# Nanobody variants against a tetracenomycin methyltransferase

The target is 8-demethyl-8-(2,3-dimethoxy-alpha-L-rhamnosyl)-tetracenomycin-C 4'-O-methyltransferase from Alphaproteobacteria.

Target sequence, possibly a single domain: MIIKALDSLGGLLFGREKYRRGHYKLAKRLAARQRFEVYKPHLIWLTDPEFIAARDMAEARGIEGSPHDRCFTLMTSARMVRGIEGNFAECGVRYGKSSLFLLTGAGAQSTKRLHIFDSFQGLSEPSDADVQSGGKSEWSKGDLAVPEDIVRQNLSAFGDRVELHKGWIPDRFNDVADQEFSLVHVDVDLYEPTLASVEFFYPRVKPGGVILCDDYGSGDCPGAKKAIDEFFADKPENVLSLTSGQSFVIKA

Starting nanobody, numbered sequentially along the chain: EVQLLESGGGLVQPGGSLRLSCAASGRTDGINLMAWFRQAPGKERELVSEILSNGNLNYADSVKGRFTISRDNSKNTLYLQMNSLKPEDTAVYYCNAQVKLGGRLYLYWGQGTLVTVSS

This is the structural model for those sequences.
């Protein structure tokens, strides 16, 4: 599809602003035809100077990953817990985009460390819980592999506030067994590592702290939703399903 | 597919200067950023300085004000000007290039050049 070329031509013929507004209105109508309702894409993250600075850093490093709404949720969740004791944990990192926004949200003067758990060898073997309709997982073992050195380089601006725990989840969780956390972000796509992550970190998150799962609303990651729903089924906390597709839980 | 060749290392007295060069060859059109790393005996490899794709420069705290990174895009060559050298700067210095192809990032390393600062 030559959509970029058509957008460029449309901008030249109709004026940039009018052409963009027309696309927005069309996108809303098309989404509504599939009963996907969009209440107004406010793009609030574009008014936040910290978000813009983090986005620009990610772009300058060539870091691709989660879309802006998810990144903004992570950044503002990190802000929300600034007054709660405990470090951050992140399970699954890829190129470090989510990590960058979490650390930005903690603040430039924060002493909170981000503990990152990743094999740096990609995903583990999918289980039966990770199967989509049609009997296949979207994922294979080794998908999304990123070398550890790339992640260290991408997060180098944060210095010793970043700690990488290389290994398959949950093998390195004992590195932080004595710690408490104010924010835990789970982004490992698959049932077993998602479940293992929430099982380990839930008792270690302080009251008022947050537990986020990136993959909760993704049809590509049915095992992640299953793990979260099963784990919290007998817990006092309710799982908030965000329109970004993330789940959000406040520890009671 | 990217080859990196460092040069300019050697023996220098404390307070002296050296200029390192790193020539990039091969498929260089995808180079996203370039950096210098170093590894001292018995220590882990650490970032010294980098140039991001937007031209922003980063320096390790230990070298700020003494080292200057620069890049000549017409020659695909990265430079590190090292002034006011100290014995703790003794290390093998590695050139590093990050290449972006098809939305994925790839990392390439040179063979390293030894810098010795004798006390």
């Amino acid at each position: 599809m030559i959509i970029k070329a058509l957008d460029s031509l449309g901008g030249l013929l109709f004026g940039r602003e009018k052409y963009r507004r027309g696309h927005y209105k069309l996108a809303k109508r098309l989404a509504a035809r599939q009963r996907f309702e969009v209440y107004k894409p406010h793009l609030i993250w574009l008014t936040d100077p910290e978000f813009i600075a983090a986005r620009d850093m990610a772009e300058a490093r060539g870091i691709e990953g989660s879309p802006h709404d998810r990144c903004f949720t992570l950044m503002t969740s990190a802000r929300m817990v600034r007054g709660i004791e405990g470090n951050f944990a992140e399970c699954g990192v890829r190129y470090g985009k989510s990590s960058l926004f979490l650390l930005t949200g903690a603040g430039a003067q924060s002493t909170k460390r981000l503990h990152i758990f990743d094999s740096f060898q990609g995903l583990s073997e999918p289980s039966d819980a990770d199967v989509q309709s049609g009997g296949k997982s979207e994922w294979s073992k080794g998908d999304l592999a990123v070398p550890e050195d790339i992640v260290r380089q991408n997060l180098s601006a944060f210095g010793d506030r970043v700690e990488l725990h290389k290994g398959w989840i949950p093998d390195r969780f004992n590195d932080v067994a004595d710690q408490e956390f104010s924010l835990v972000h789970v982004d490992v796509d698959l049932y077993e590592p998602t479940l293992a992550s929430v099982e380990f970190f839930y008792p270690r998150v302080k009251p008022g702290g947050v537990i986020l799962c990136d993959d909760y609303g993704s049809g590509d990651c049915p095992g992640a939703k299953k793990a979260i729903d099963e784990f919290f089924a007998d817990k006092p906390e309710n799982v908030l399903s965000l329109t970004s597709g993330q789940s959000f839980v406040i520890k009671a | 597919e990217v080859q990196l060749l460092e040069s300019g290392g050697g023996l220098v007295q404390p307070g002296g200067s050296l200029r390192l060069s790193c020539a990039a060859s091969g498929r260089t059109d995808g180079i996203n950023l370039m950096a210098w790393f170093r590894q001292a005996p018995g220590k882990e490899r650490e970032l010294v300085s980098e140039i991001l794709s937007n031209g922003n420069l980063n320096y390790a705290d230990s070298v700020k004000g003494r080292f200057t990174i620069s890049r000549d895009n017409s020659k695909n060559t990265l430079y590190l000007q090292m002034n006011s050298l100290k014995p703790e700067d003794t290390a093998v210095y590695y050139c590093n290039a990050q290449v972006k192809l098809g939305g994925r990032l790839y990392l390439y390393w040179g063979q390293g050049t030894l810098v010795t600062v004798s006390s």

Nothing here is measured: all structures and effects on binding are computed predictions.

## The binder's CDR loops

Leu52Val is predicted to lower affinity relative to the starting design. The change shortens a hydrophobic side chain in CDR2. Neither sequence can be placed reliably on the target, so no contact explains the decline, and the starting design stays.

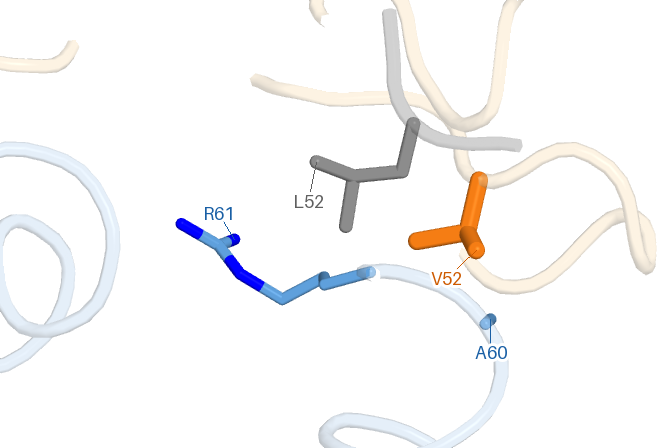
Leu52Val near target Ala60 and Arg61, with the old side chain in gray, the new one in orange and target residues in blue. Dashes in these pictures mark polar contacts in a single prediction; the discussion ignores those that don't recur across predictions.

The sequence containing Arg104Trp is predicted to bind more loosely than the starting design. Trading a flexible, positive CDR3 side chain for a large aromatic one leaves the binding geometry unresolved. The change is dropped.

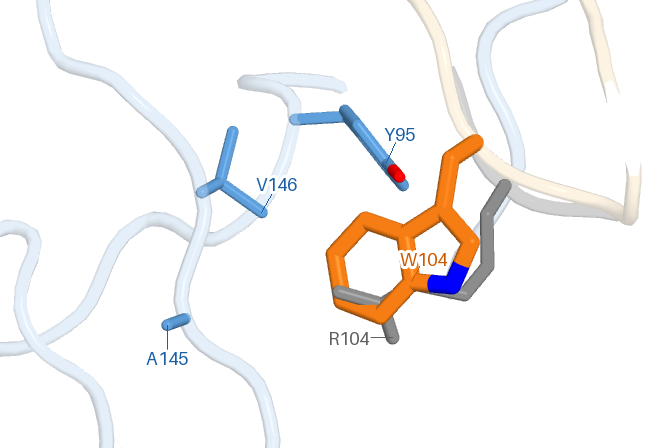
Arg104Trp with target Tyr95, Ala145 and Val146.

The short version for Asn58Trp + Gln98Gly + Tyr106Trp: worse predicted binding. This variant adds bulky rings to CDR2 and CDR3 and removes the side chain at binder position 98. It also finds no dependable placement and is set aside.

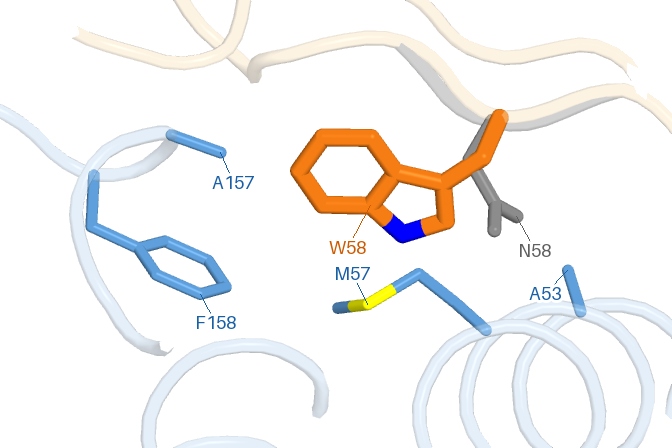
Asn58Trp with target Ala53, Met57, Ala157 and Phe158, the old binder overlaid on the new pose.

Carrying Leu33Phe + Leu52Ile + Asn96Ser + Leu105Phe, the modelled complex appears less stable than that of the starting design. The changes span all three CDRs, but without a trustworthy structure the decline cannot be traced to any of them. The starting design remains the best so far.

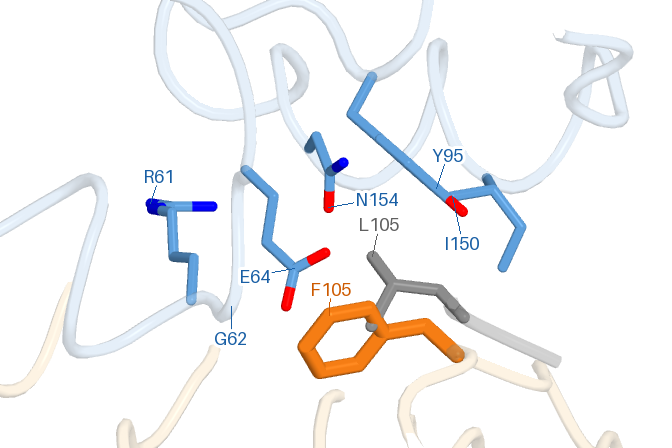
Leu105Phe among target Arg61, Gly62, Glu64, Tyr95, Ile150 and Asn154.

## CDR3 and its neighbours

Consider Gly103Arg. Relative to the starting design, predicted affinity is raised. The glycine version has no reliable placement, whereas this variant settles on the target with binder Arg103 lying against target Glu64 and forming a salt bridge to it. The charge pair may help locate CDR3, although simply having a side chain here could add packing and restrain the loop. This becomes the best design so far.

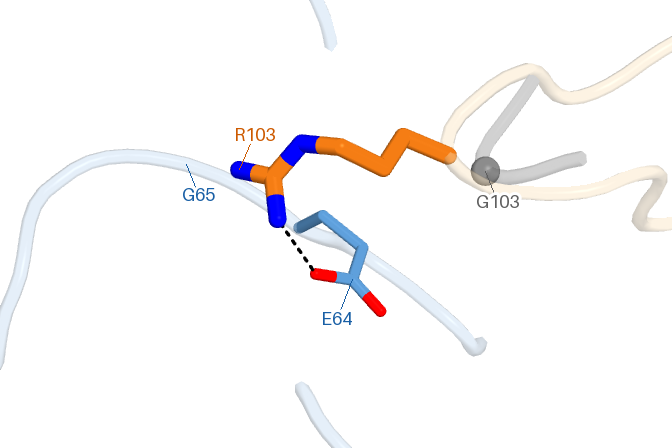
Gly103Arg beside target Glu64 and Gly65.

With Leu33Met + Leu52Ile + Leu101Arg + Leu105Gln, the binder is expected to bind more tightly than the best design so far. Binder Leu105 rests against target Gly62, Tyr95 and Ile150, with a backbone hydrogen bond to Tyr95. Gln105 gives up that bond and the Gly62 contact, keeps the other packing, and adds hydrogen bonds to target Asn154 and the backbone of target Arg61. Glutamine plausibly suits this mixed surface because its carbon stem packs while its amide reaches polar partners.

In CDR1, binder Met33 contacts target Gln153 where leucine contacted target Arg61, and binder Asn32 now meets that arginine. Binder Ile52 retains leucine's contacts with target Ala60 and Arg61, while position 101 has no lasting partner before or after. All four changes carry forward and share the credit.

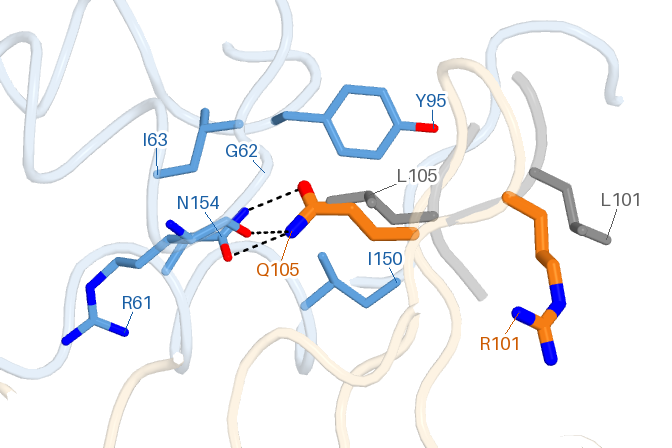
Leu105Gln and Leu101Arg with target Arg61, Gly62, Ile63, Tyr95, Ile150 and Asn154.

For Asn58Met + Arg103Ser + Tyr106Val + Leu107Arg, the affinity prediction is a steep decline from the best design so far. Beforehand, binder Arg103 pairs with target Glu64 and binder Leu107 lies against target Asp149 and Ile150, while Asn58 and Tyr106 only graze the target. The variant has no reliable placement and is dropped. Disrupted packing at 103 and 107 is a possible cause.

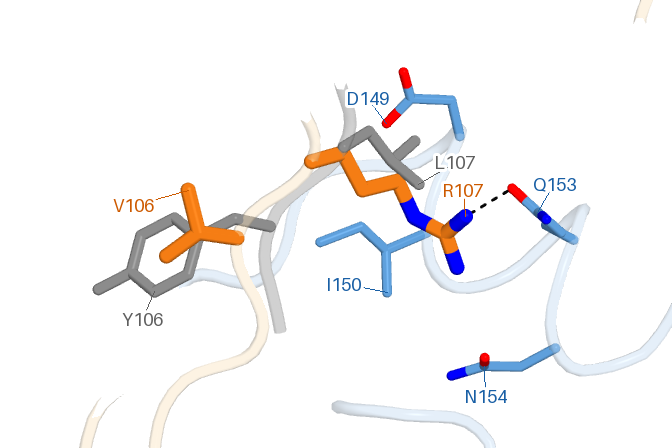
Leu107Arg and Tyr106Val with target Asp149, Ile150, Gln153 and Asn154.

The sequence containing Gln98Ile + Arg103Gln + Arg104Thr is predicted to bind far more tightly. Binder Gln98 hydrogen-bonds to target Asn154, whereas Ile98 packs against Ile150 and Gln153 on the same target helix. Binder Gln103 still lies against target Glu64 but forms no salt bridge, and position 104 remains only in glancing contact.

Elsewhere, binder Asn32 gains a hydrogen bond to the backbone of target Ala60 and packing against target Gly62, and binder Met33 reaches target Arg61. A closer hydrophobic fit at 98 may help seat CDR1, though no variant isolates it. The salt bridge from 103 is evidently dispensable in this setting. All three changes carry forward.

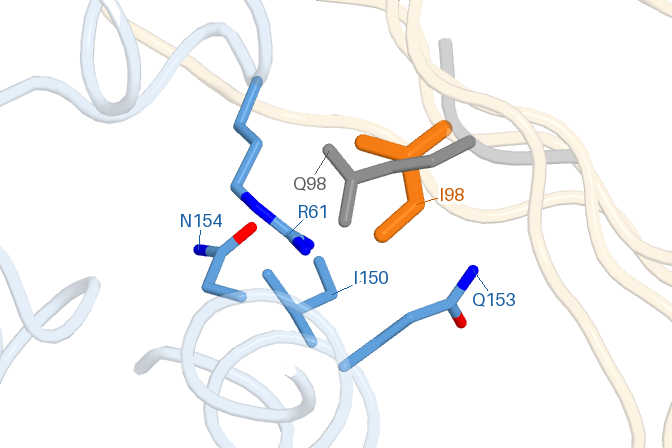
Gln98Ile with target Arg61, Ile150, Gln153 and Asn154.

## Around target Ala60, Arg61 and Gln153

The short version for Ile52Leu: much worse predicted binding. Both isomers contact target Ala60 and Arg61, but the surroundings shift. Binder Asn32 loses its packing against target Arg61 and Gly62 while gaining a hydrogen bond to the Arg61 backbone, and binder Glu50 loses its hydrogen bond to target Ser156. Isoleucine's particular shape may hold these neighbours in register. Branching near the backbone is probably not enough, since valine shares it and fares worse than leucine in the starting design. Ile52 stays.

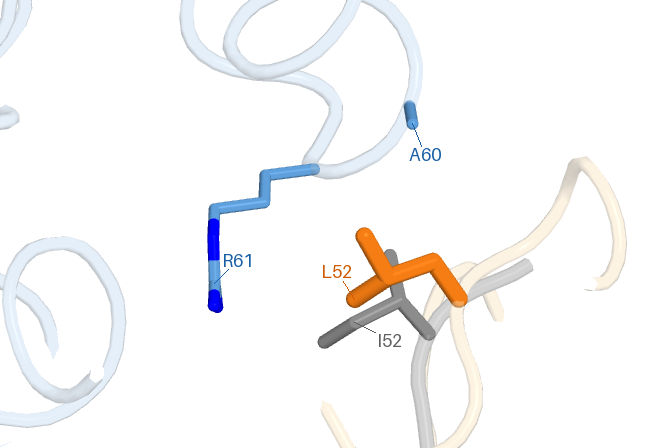
Ile52Leu beside target Ala60 and Arg61.

Carrying Asn96Ser, the modelled complex appears far less stable than that of the best design so far. Either residue hydrogen-bonds to target Gln153, and the contact that disappears lies elsewhere, between binder Asn32 and target Gly62. The shorter serine might shift the binder to keep its bond, but the contacts do not explain so large a drop. Asn96 is retained.

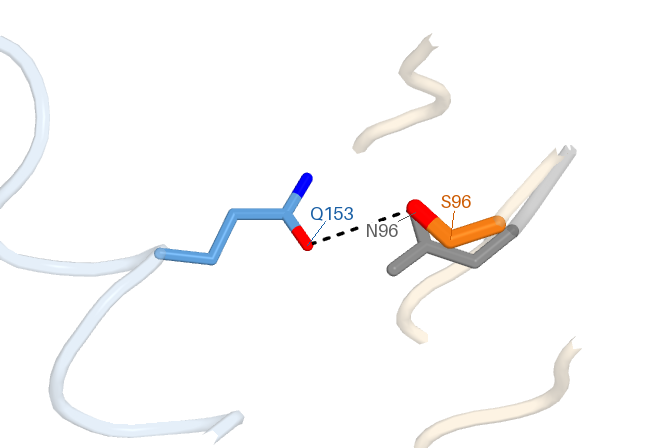
Asn96Ser beside target Gln153.

Consider Asn32His + Ser53Tyr + Lys100Arg. Relative to the best design so far, predicted affinity is sharply lowered. Binder His32 preserves asparagine's contacts and adds a hydrogen bond to the backbone of target Gly62. However, binder Tyr53 loses serine's bond to the backbone of target Ala60 and finds no steady partner, and binder Asn54 also leaves that alanine. Binder Arg100 keeps the salt bridge to target Glu64 and the contact with Gly62, but lacks lysine's packing against the glutamate. Tyrosine may be too large to sit so near the target backbone, though its effect is not isolated. The variant is dropped.

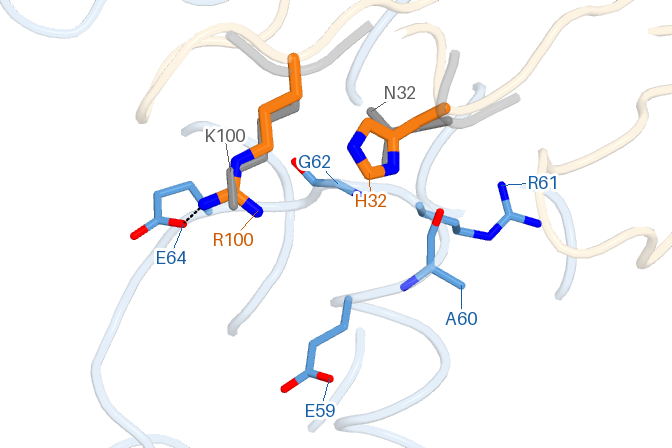
Asn32His and Lys100Arg with target Glu59, Ala60, Arg61, Gly62 and Glu64.

## Around target Tyr95 and Ile150

With Met33Leu + Ala35Val + Asn54Arg + Gln105Gly, the binder is expected to bind much less tightly. In the best design so far, binder Gln105 hydrogen-bonds to target Asn154 and the backbones of target Arg61 and Gly62. It also packs among target Gly62, Tyr95 and Ile150, with a backbone hydrogen bond to Tyr95. Glycine has no side chain to span this site.

The other changes disturb binder Met33 (against target Arg61, Gln153 and Asn154), binder Asn54 (against target Ala60) and the marginal Ala35, so the damage may be shared. The variant cannot be placed with confidence and is not kept.

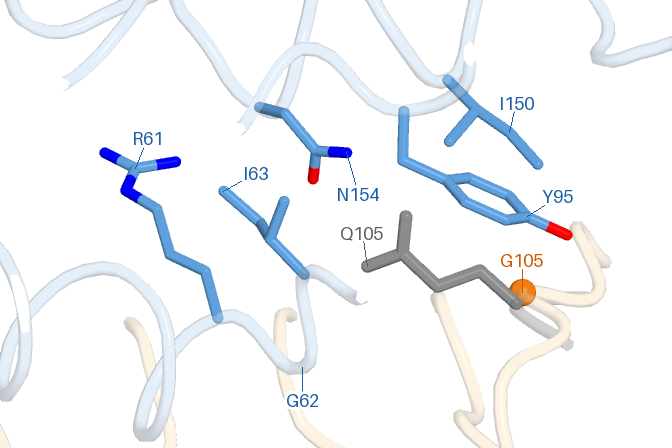
Gln105Gly overlaid on the earlier design's pose, with target Arg61, Gly62, Ile63, Tyr95, Ile150 and Asn154.

For Ala35Leu + Lys100Ser + Thr104Val + Gln105Met, computed affinity shows a large decline from the best design so far. The binder adopts a different pose, with Met105 against target Met57 and Phe158 and Val104 against target Glu50. Binder Leu35 and Ser100 merely brush the target. The hydrogen bonds of Gln105 and the salt bridge from Lys100 to target Glu64 are gone, suggesting that these polar contacts help set the orientation. None of the changes is kept.

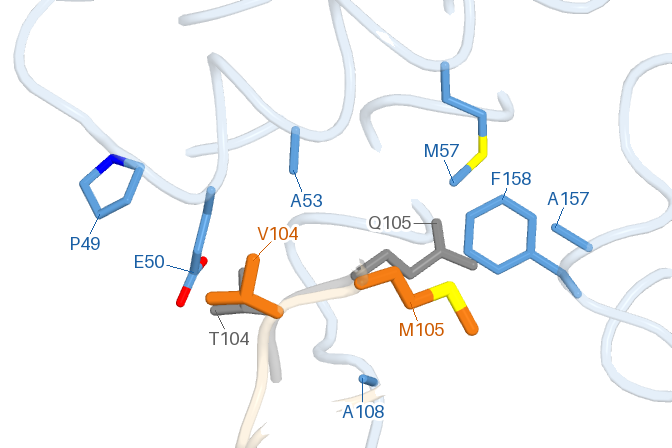
Gln105Met and Thr104Val with target residues including Glu50, Met57 and Phe158, the old binder overlaid on the new pose.

The sequence containing Met33Leu + Gln103Gly + Thr104Arg + Gln105Arg is predicted to bind far more loosely. It removes the side chain at 103 that lies against target Glu64, alters the well-connected Met33, and puts long cationic residues at 104 and 105. Arginine's side chain cannot accept hydrogen bonds as glutamine's does and may fit poorly at 105. No dependable structure emerges to check this idea, and the variant is discarded.

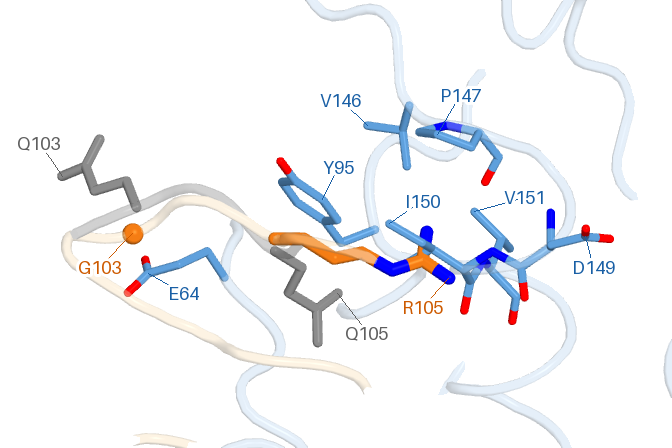
Gln105Arg and Gln103Gly overlaid on the earlier design's pose, with target residues including Glu64, Tyr95, Asp149 and Ile150.

The short version for Asn32Phe + Ile98Leu + Arg101Ala + Thr104Arg: far worse binding is expected. Phenylalanine's ring cannot supply a hydrogen bond like that from binder Asn32 to the backbone of target Ala60, and leucine at 98 presents a different shape to target Ile150 and Gln153. These seem likelier causes than binder positions 101 and 104, which contribute little direct contact. The variant's placement is uncertain, and it is dropped.

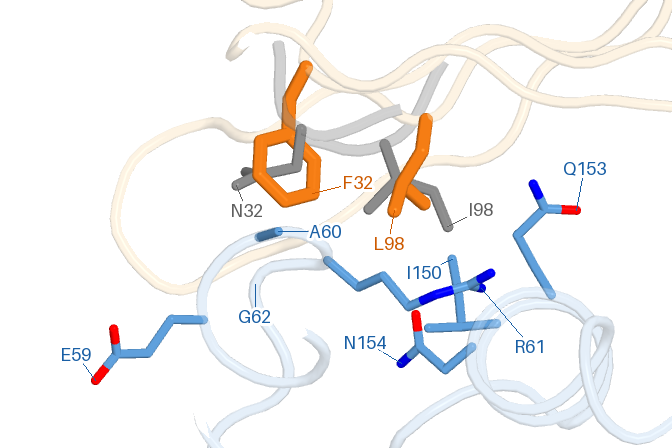
Asn32Phe and Ile98Leu with target Glu59 through Gly62, Ile150, Gln153 and Asn154.

Carrying Ser53Arg + Gly102Ala + Leu107Lys, the modelled complex appears much less stable than that of the best design so far. Beforehand, binder Ser53 bonds to the backbone of target Ala60, Gly102 skims target Glu64, and Leu107 covers target Asp149 and Ile150. Afterwards no reliable arrangement is found. As with arginine earlier, a positive charge near the aspartate may not repay lost hydrophobic packing, although both substitutions at 107 come with other changes. The variant is set aside.

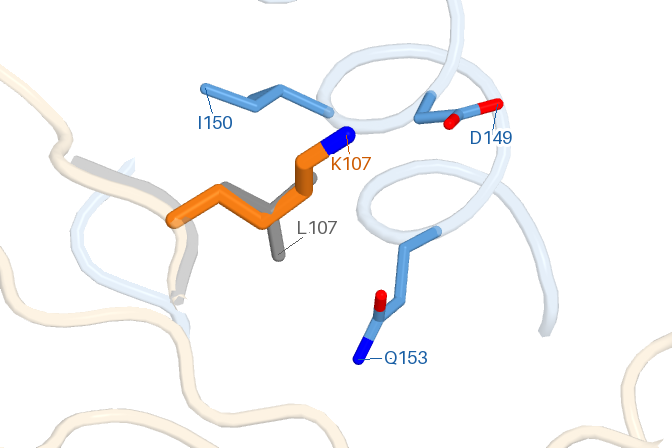
Leu107Lys overlaid on the earlier design's pose, with target Asp149, Ile150 and Gln153.

## The whole interface

The best design overall differs from the start by Leu33Met + Leu52Ile + Gln98Ile + Leu101Arg + Gly103Gln + Arg104Thr + Leu105Gln. It is predicted to bind far better than the starting nanobody, with moderate confidence in the modelled interface.

Final sequence: EVQLLESGGGLVQPGGSLRLSCAASGRTDGINMMAWFRQAPGKERELVSEIISNGNLNYADSVKGRFTISRDNSKNTLYLQMNSLKPEDTAVYYCNAIVKRGQTQYLYWGQGTLVTVSS

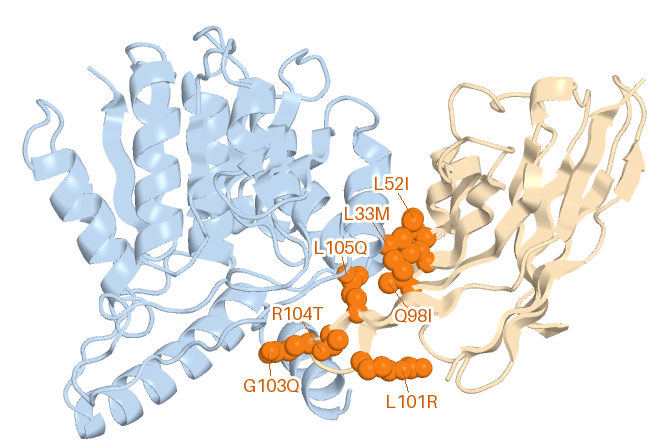
The final complex, with the target in pale blue, the binder in pale orange and side chains that differ from the start as orange spheres.

The predictions favor a binder that bridges the target's Ala60 to Glu64 segment and its helix around Ile150 and Gln153. Binder Gln105 links them through packing and hydrogen bonds while also touching target Tyr95. Flexible Met33 reaches both sides, as does acidic Glu50, which pairs with target Arg61 and bonds to target Ser156.

Along the helix, the favored binder residues are hydrophobic Ile98, Leu107 and framework Phe37, with the amide of Asn96 bonding to target Gln153. Around target Ala60, they are isoleucine at 52 and the small polar Asn32, Ser53 and Asn54. At target Glu64, binder Lys100 supplies the charge, so a neutral glutamine serves at 103.

The clearest predicted changes to avoid are Ile52Leu and Asn96Ser, each very costly alone despite looking conservative. Evidence from combined changes also argues, less directly, against bulky residues at binder positions 32 and 53, positive charge at 107, and replacing Met33 or Gln105.